Client: The target is bacterial 7,8-dihydroneopterin aldolase: MSRDVIRMTNMSFYGHHGVDDSERELGGRFSLDVELYCDLRAAGRSDSLHDTVDYKAVYELVRQVEAGCNYKLLEALVHDVAQAVLSRFVVDAVTVRARKQSVPLGGLIDHTEIEIHRTRSDLET

The starting binder is a nanobody: EVQLVESGGGLVQPGRSLTLSCAASGFSVRFALMGWYRQAPGKQRELVAAILVFETTYADSVKGRFTISRDNAKNSIYLQMNSLRPEDTALYYCARLMASGESLKVTYWGQGTQVTVSS

A model of the two together, with the target as the first chain:
């Protein structure tokens, strides 16, 4: 497993996710982090885009997954993002975090955050 | 084991339609970058259409006539081919692609299904 990592941090989206119907209808602000674990030595030697992961392509994939479904749980959103990243890009592993600010818990917190880590052996069949 | 199994090819007259199917196993098509390629006799394989989540891309020669789609429940992709022309005659391949830098790389090929457009 490579120790090298590419981090895409605090990708902000307006999405229609949540357990309550009104929460999904009104929508809310979410942010996502994606960390890609892959060997970066070849790209470091070559200075060539052919040897690394195209960050624009990763961002667009995350955007499409987020927009393609109204999730009830952040766990499902991050699960699908991880599956999509591992399905599209040649990386060893991915960490995905999602943050939601306006969580109806009956009290005040800054946000909730879900984090998962997945490897290629975690790809669904 | 990853497998891609095409079906739906055949002999058709110009101006008619065909639907190709590709059943995938060993991975989910839901988030995979999938495509259809074709190879005419004596030619190189060329990308015909590709689909990711909801975005599609088409070769110029087929725009407006061919439509790629996905059925996640059947773990399959399709190519609807309308207004077929003799020059569409080719062996059609289902493919799974992955991003490699700025380009796309085919990681798995199907066996191919023959489409012949002739009077």
């Amino acid at each position: 497993m490579s120790r090298d990592v590419i981090r895409m941090t605090n990708m902000s989206f307006y999405g229609h996710h949540g357990v309550d119907d009104s929460e999904r209808e009104l929508g809310g602000r979410f942010s996502l982090d994606v960390e890609l674990y892959c060997d970066l030595r070849a790209a470091g030697r070559s200075d060539s885009l052919h040897d690394t992961v195209d960050y624009k392509a990763v961002y667009e994939l995350v955007r499409q997954v987020e927009a393609g479904c109204n999730y009830k749980l952040l766990e499902a959103l991050v699960h699908d993002v991880a599956q999509a990243v591992l399905s599209r890009f040649v990386v060893d592993a991915v960490t995905v975090r999602a943050r939601k600010q306006s969580v109806p818990l009956g009290g005040l917190i800054d946000h909730t955050e879900i984090e998962i880590h997945r490897t290629r052996s975690d790809l669904e069949t | 084991e990853v497998q891609l199994v095409e079906s739906g090819g055949g002999l058709v007259q110009p101006g008619r339609s065909l639907t190709l199917s590709c059943a995938a196993s060993g991975f989910s098509v839901r988030f995979a970058l999938m495509g259809w390629y074709r190879q005419a006799p004596g030619k190189q394989r060329e990308l015909v259409a590709a689909i990711l989540v909801f975005e599609t891309t088409y070769a110029d020669s087929v725009k407006g006539r061919f439509t790629i789609s996905r059925d996640n429940a059947k773990n399959s992709i399709y190519l609807q081919m309308n207004s077929l022309r003799p020059e569409d005659t080719a062996l059609y391949y289902c493919a799974r692609l992955m991003a490699s830098g700025e380009s796309l790389k085919v990681t798995y090929w199907g066996q191919g299904t023959q489409v012949t457009v002739s009077s």

How does it sit?

Consultant: With each chain numbered sequentially, CDR1 places Arg30 in a salt bridge with target Asp80 and Leu33 against target Arg88. CDR2 gathers around Gln64 on a target helix. CDR3 follows the target's loops, where binder Ala99 and target Arg88 share a backbone hydrogen bond. All structures and outcomes here are computed predictions about the interface, not measurements.

Client: Binder Phe31 rests on target Val65, Asp80, Gln83 and Ala84, and binder Glu102 on target Leu49. Is predicted binding worse or better with F31L and E102P?

Consultant: Far better, and both mutations carry forward. Leu31 keeps target Asp80 and Ala84, Pro102 adds target His50, and binder Ser28 and Arg30 reach target Glu124. A smaller side chain may let CDR1 settle while proline steadies CDR3, but this mutant cannot separate their effects.

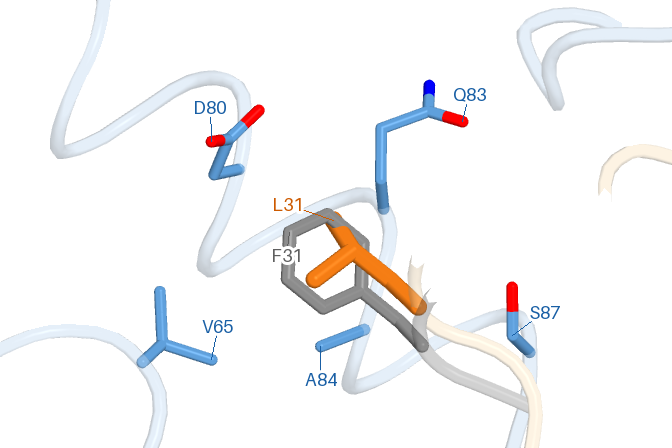
F31L, with the old side chain gray, the new one orange and target residues, including Asp80 and Ala84, blue. In every panel, a dashed line is a polar contact in that particular model; the text follows the consensus of the predictions, so the two can differ.

Client: Binder Met98 lies against target Arg88, Phe89 and Val90, and binder Pro102 against target Leu49 and His50. Weaker or stronger in the prediction: the binder with M98T and P102H?

Consultant: Much weaker. The nanobody shifts, both new residues only graze the target, and CDR1 loses target Glu124. Threonine may be too short to replace methionine, though losing the proline could also contribute.

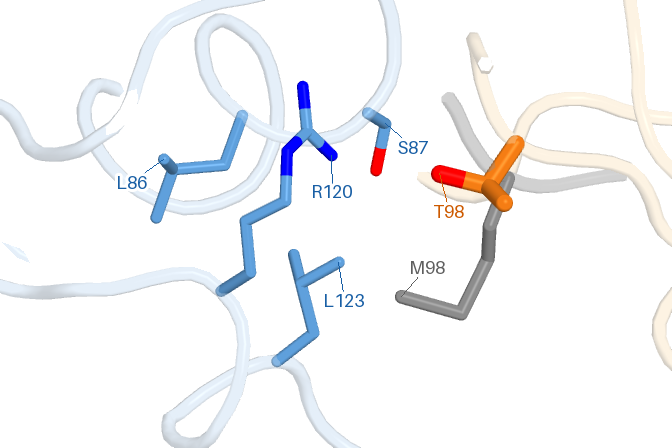
M98T near target Leu86, Ser87 and Arg120, with the old binder laid onto the new pose.

Client: Binder Val53 touches target Gln64 and Val65, while Met98 covers the target loop around Phe89. Does predicted binding get worse or better with V53Y and M98I?

Consultant: Far worse, most likely. Both replacements keep their partners, but binder Phe54 loses target Gln64 and Ala67, and binder Arg96 loses its hydrogen bond to target Ser87. Tyrosine's bulk or isoleucine's branching may displace these neighbours.

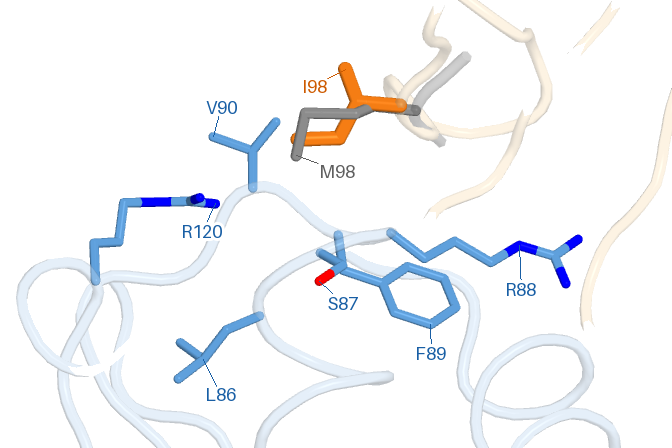
M98I beside target Arg88, Phe89 and Val90.

Client: Binder Gly101 skims target Leu49, His50, Thr52 and Asp54, and binder Pro102 rests on the first two. Do G101H and P102R weaken the modelled interaction?

Consultant: Yes, greatly. Arg102 forms a salt bridge with target Asp51, but the binder moves, His101 only brushes target Val90, and CDR1 loses target Glu124 and Ala84. This turn may lack room for two large side chains.

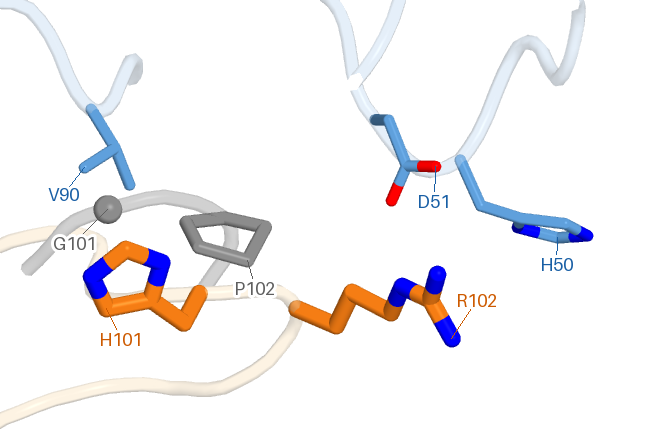
G101H and P102R near target His50, Asp51 and Val90, with the old binder laid onto the new pose.

Client: V53L and M98E replace the binder residues lying on target Gln64 and Val65 and on the target's Phe89 loop. Which better describes this mutant: a stronger predicted binder than the best design so far, or a weaker one?

Consultant: A far weaker one. No reliable placement emerges, so there are no contacts to interpret. Putting a charge against target Phe89 and Val90 could be costly, but the leucine may share the blame.

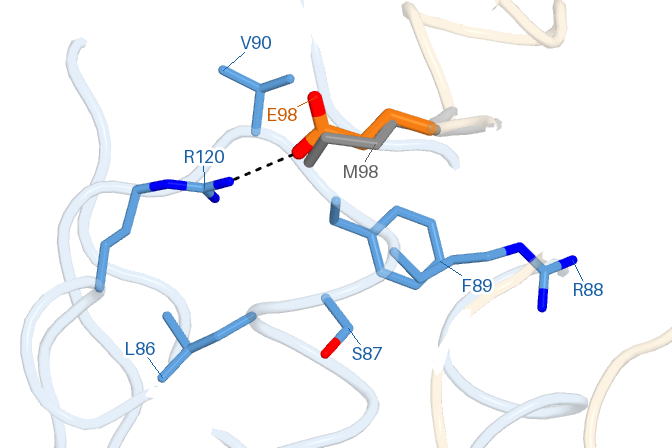
M98E with target Arg88, Phe89 and Val90.

Client: Binder Arg30 forms salt bridges with target Asp80 and Glu124, and Gly101 grazes the target's Leu49 loop. Is binding expected to be worse or better with R30H and G101Y?

Consultant: Far worse, and the binder's position is too uncertain to assign contacts. Histidine, shorter and mostly neutral, is probably a poor partner for two acids, while tyrosine may crowd the turn.

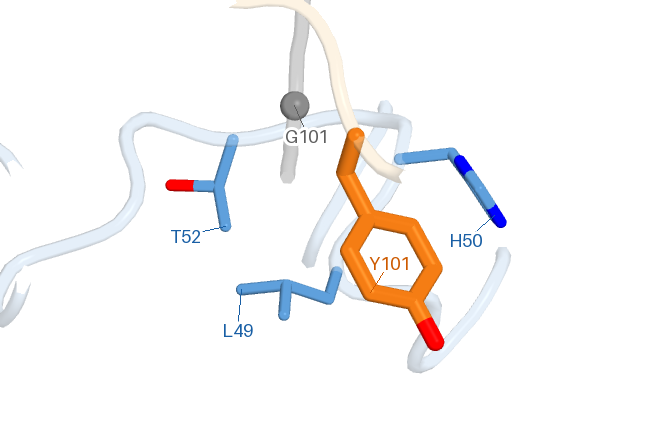
G101Y near target Leu49, His50 and Thr52, with the mutant laid onto the earlier design's pose.

Client: Binder Glu55 pairs with target Arg63 and hydrogen-bonds to target Gln64, but lies near the target's like-charged Glu60. Weaker or stronger, as modelled: the binder with E55D?

Consultant: Neither, so Glu55 stays. The shorter aspartate keeps Gln64 but loses both the attraction to Arg63 and the repulsion from Glu60, which may roughly cancel.

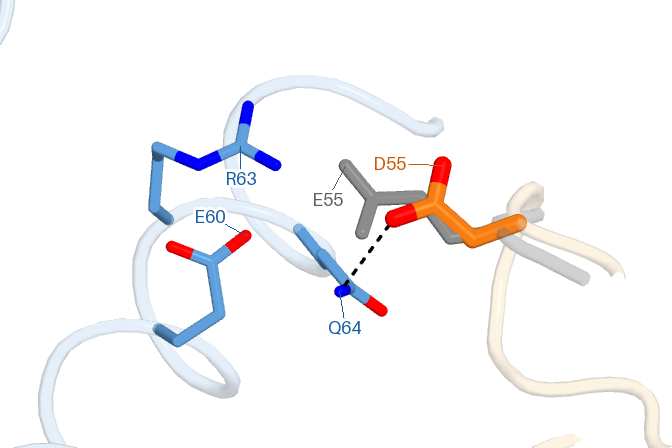
E55D beside target Glu60, Arg63 and Gln64.

Client: Binder Leu31 sits on target Asp80 and Ala84. Can you tell me whether predicted binding gets worse or better with L31Y?

Consultant: Worse, most likely. Tyrosine adds a hydrogen bond to Asp80 and touches target Gln83, yet binder Arg30 loses target Glu124, and binder Phe54 loses target Gln64 and Ala67. The ring seems to gain local contacts at the expense of the wider fit.

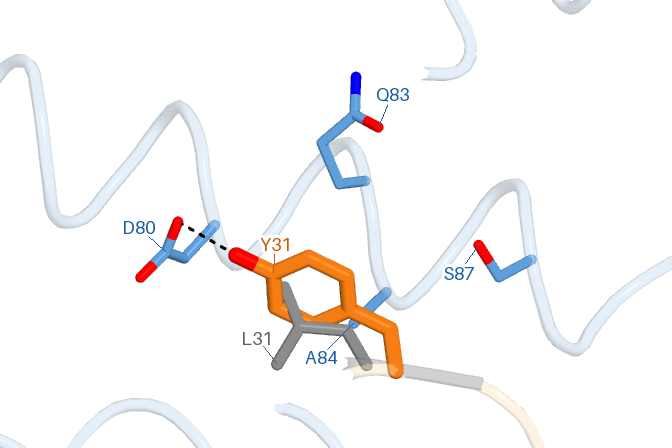
L31Y beside target Asp80, Gln83 and Ala84.

Client: Binder Pro102 leans on target Leu49 and His50. Does P102R alone weaken the computed interaction?

Consultant: Yes, it does. Arginine touches the same residues, so the contacts do not explain the loss. Proline restricts the backbone and may hold CDR3 in a shape that suits this target loop.

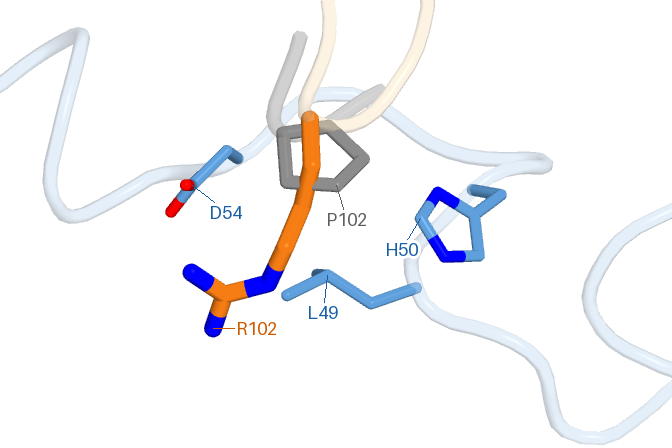
P102R beside target Leu49, His50 and Asp54.

Client: Binder Ser28 touches target Glu124, and binder Leu31 meets target Asp80 and Ala84. With S28T and L31W, is the predicted binder stronger or weaker than the best design so far?

Consultant: Weaker. Thr28 hydrogen-bonds to the Glu124 backbone, and Trp31 adds target Val65 and Gln83. However, binder Arg30 loses its bridge to Glu124, and binder Val53 leaves Val65. As with tyrosine, bulk at position 31 may be the trouble.

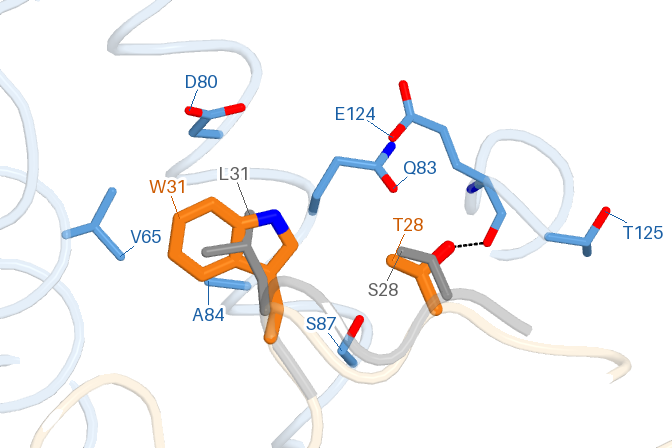
S28T and L31W among target Val65, Asp80, Ala84 and Glu124.

Client: Binder Phe54 covers target Gln64, Ala67 and Gly68, and binder Glu55 engages target Arg63 and Gln64. Is modelled binding worse or better with F54I and E55Q?

Consultant: Neither; it is about unchanged, and the pair is not kept. Both new residues hydrogen-bond to Gln64 through their backbones. That may offset isoleucine's narrower packing, while neutral glutamine sheds attraction and repulsion together.

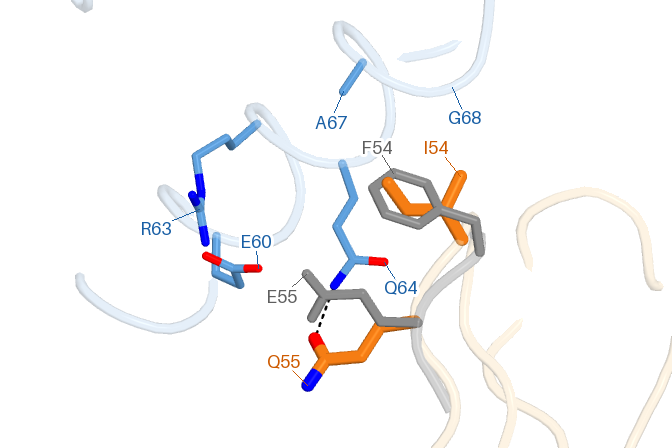
F54I and E55Q along target Arg63, Gln64 and Ala67.

Client: Binder Leu52 lies against target Leu61, Gln64 and Arg88. Weaker or stronger in the prediction: the binder with L52E?

Consultant: Stronger, so L52E carries forward. Glutamate gives up Leu61 but forms a salt bridge with Arg88 and a hydrogen bond to Gln64. It probably satisfies polar groups that leucine could only lean against.

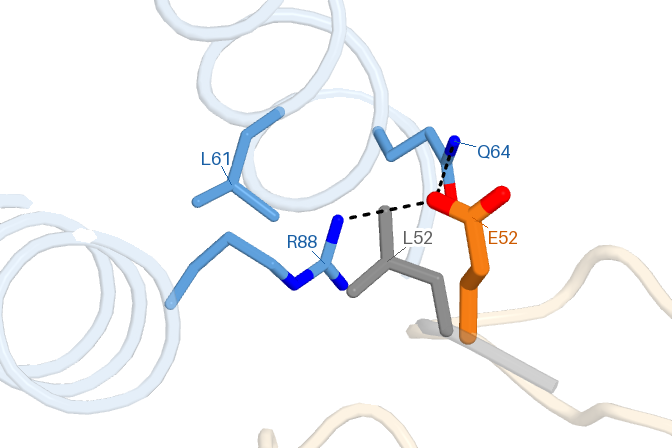
L52E among target Leu61, Gln64 and Arg88.

Client: In that design, binder Leu31 still touches target Asp80 and Ala84, and binder Glu55 target Arg63 and Gln64. Does computed binding get worse or better with L31W and E55D?

Consultant: Worse, most likely. Trp31 spreads further and gains a backbone hydrogen bond to target Arg88, but binder Ser28 and Arg30 lose target Glu124. Asp55 hardly reaches Gln64. Since E55D alone was neutral earlier, tryptophan is the likelier cause.

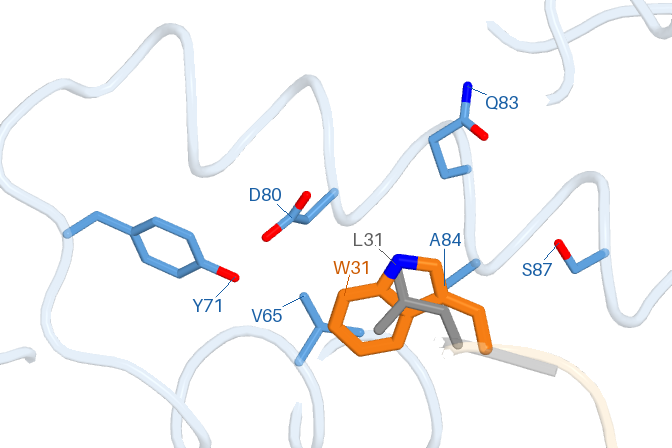
L31W beside target Val65, Asp80, Gln83 and Ala84.

Client: Binder Phe27 only brushes target Glu124 and Thr125, and binder Phe54 now rests on target Gly68. Do F27L and F54L weaken the predicted interaction?

Consultant: No, it is predicted to tighten, and both carry forward. Leu54 lies along target Gln64, Ala67 and Gly68, with a backbone hydrogen bond to Gln64, while Leu27 stays peripheral. Binder Arg96 also escapes repulsion from target Arg120. Leucine may fit the helix more snugly than a ring, though neither mutation is tested alone.

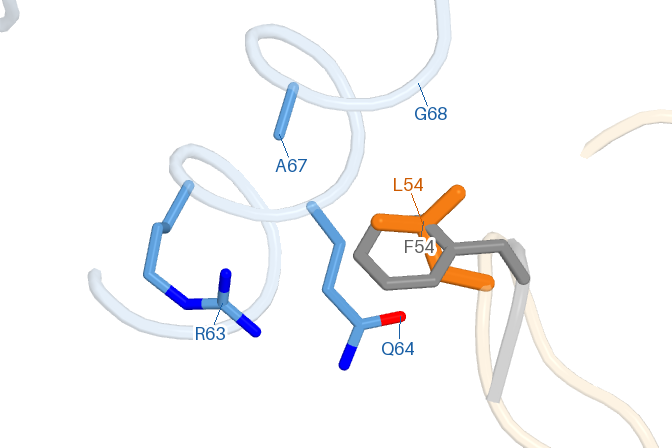
F54L along target Gln64, Ala67 and Gly68.

Client: Binder Leu54 holds that helix patch, and binder Met98 spans target Ser87 to Val90. Which describes the mutant with L54N and M98W: a stronger modelled binder than the best design so far, or a weaker one?

Consultant: A much weaker one. Asn54 trades its packing for a hydrogen bond to the backbone of target Gly68, and Trp98 loses target Ser87 and Phe89. Reduced nonpolar contact in both places is a plausible reason.

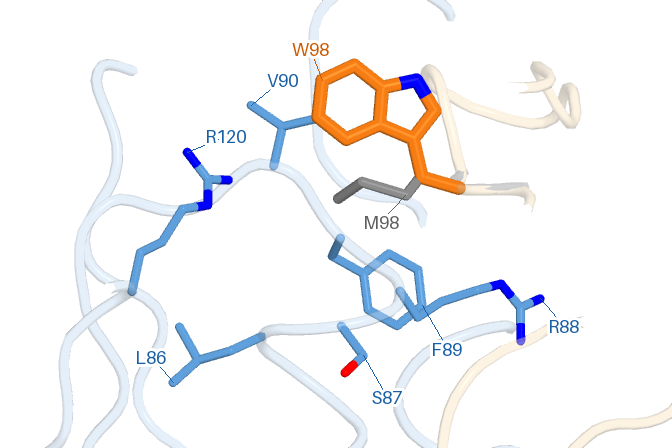
M98W beside target Ser87, Arg88, Phe89 and Val90.

Client: Binder Glu55 still sits by target Glu60, Arg63 and Gln64. Is predicted binding worse or better with E55S?

Consultant: Neither, and Glu55 remains. Serine scarcely reaches Gln64 and drops both charge interactions, again suggesting that they balance. Binder Leu54 loses Gln64, while binder Glu52 gains packing against target Leu61 and Arg88.

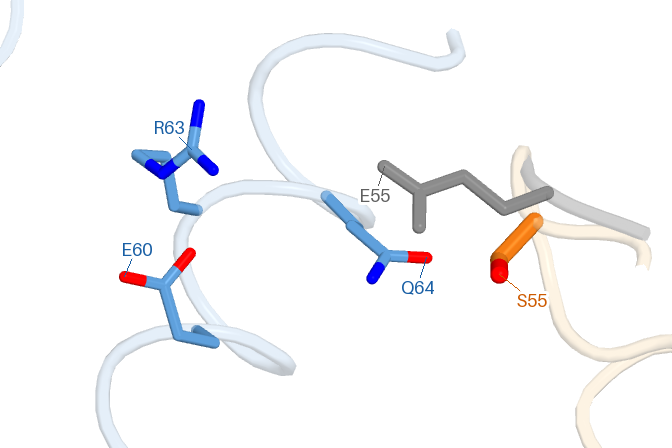
E55S near target Glu60, Arg63 and Gln64.

Client: Binder Arg30 bridges target Asp80 and Glu124, and binder Leu54 covers target Gln64, Ala67 and Gly68. Weaker or stronger, as computed: the binder with R30Y and L54V?

Consultant: Weaker. Tyr30 hydrogen-bonds to Asp80 but makes neither salt bridge, and the shorter Val54 misses Ala67. Lost charge pairing and lost reach could both contribute.

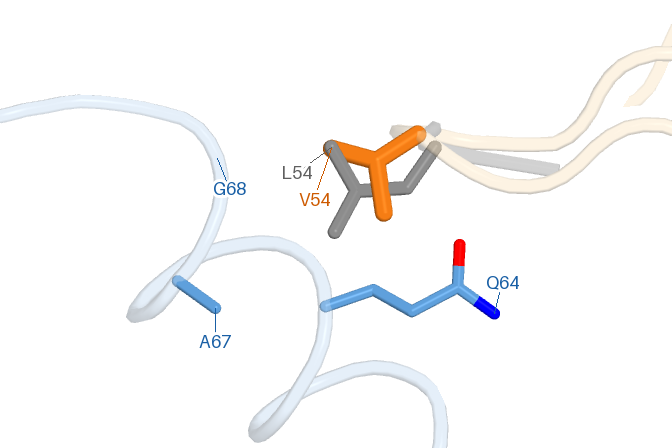
L54V beside target Gln64, Ala67 and Gly68.

Client: Which design comes out best overall?

Consultant: The one carrying F27L, F31L, L52E, F54L and E102P, predicted to bind far better than the start: EVQLVESGGGLVQPGRSLTLSCAASGLSVRLALMGWYRQAPGKQRELVAAIEVLETTYADSVKGRFTISRDNAKNSIYLQMNSLRPEDTALYYCARLMASGPSLKVTYWGQGTQVTVSS

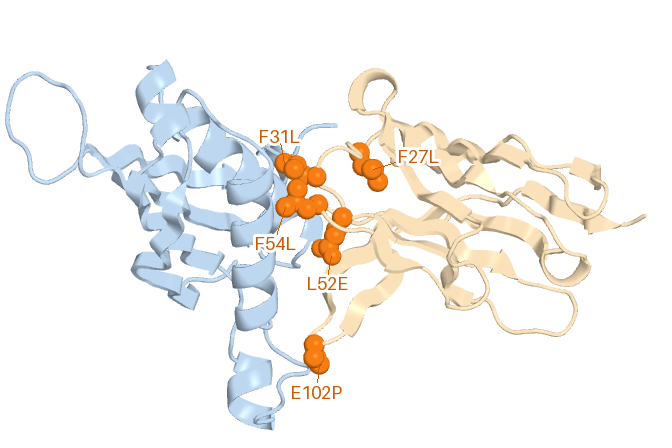
The whole final complex, with the target pale blue, the binder pale orange and side chains that differ from the start as orange spheres.

Client: What does this target want from a binder?

Consultant: The predictions favor matched charges and moderately sized nonpolar side chains. In CDR1, that means Arg30 between target Asp80 and Glu124, and Leu31 on target Ala84. Aromatics at binder position 31 are best avoided, since every design with one lacks the bridge to Glu124.

In CDR2, they favor Glu52 facing target Arg88 and Leu54 along the target helix at Ala67. Binder position 55 tolerates several polar residues, probably because it faces opposing charges.

In CDR3, they favor flexible Met98 along target Ser87 to Val90, Ala99 bonded to that loop's backbone, and a compact Gly101 and Pro102 turn by target Leu49 and His50. Every mutant replacing binder Arg30, Met98 or Gly101 fares worse, although each carries a second mutation. Throughout, extra contacts from a larger side chain are no sign of improvement when its neighbours lose theirs.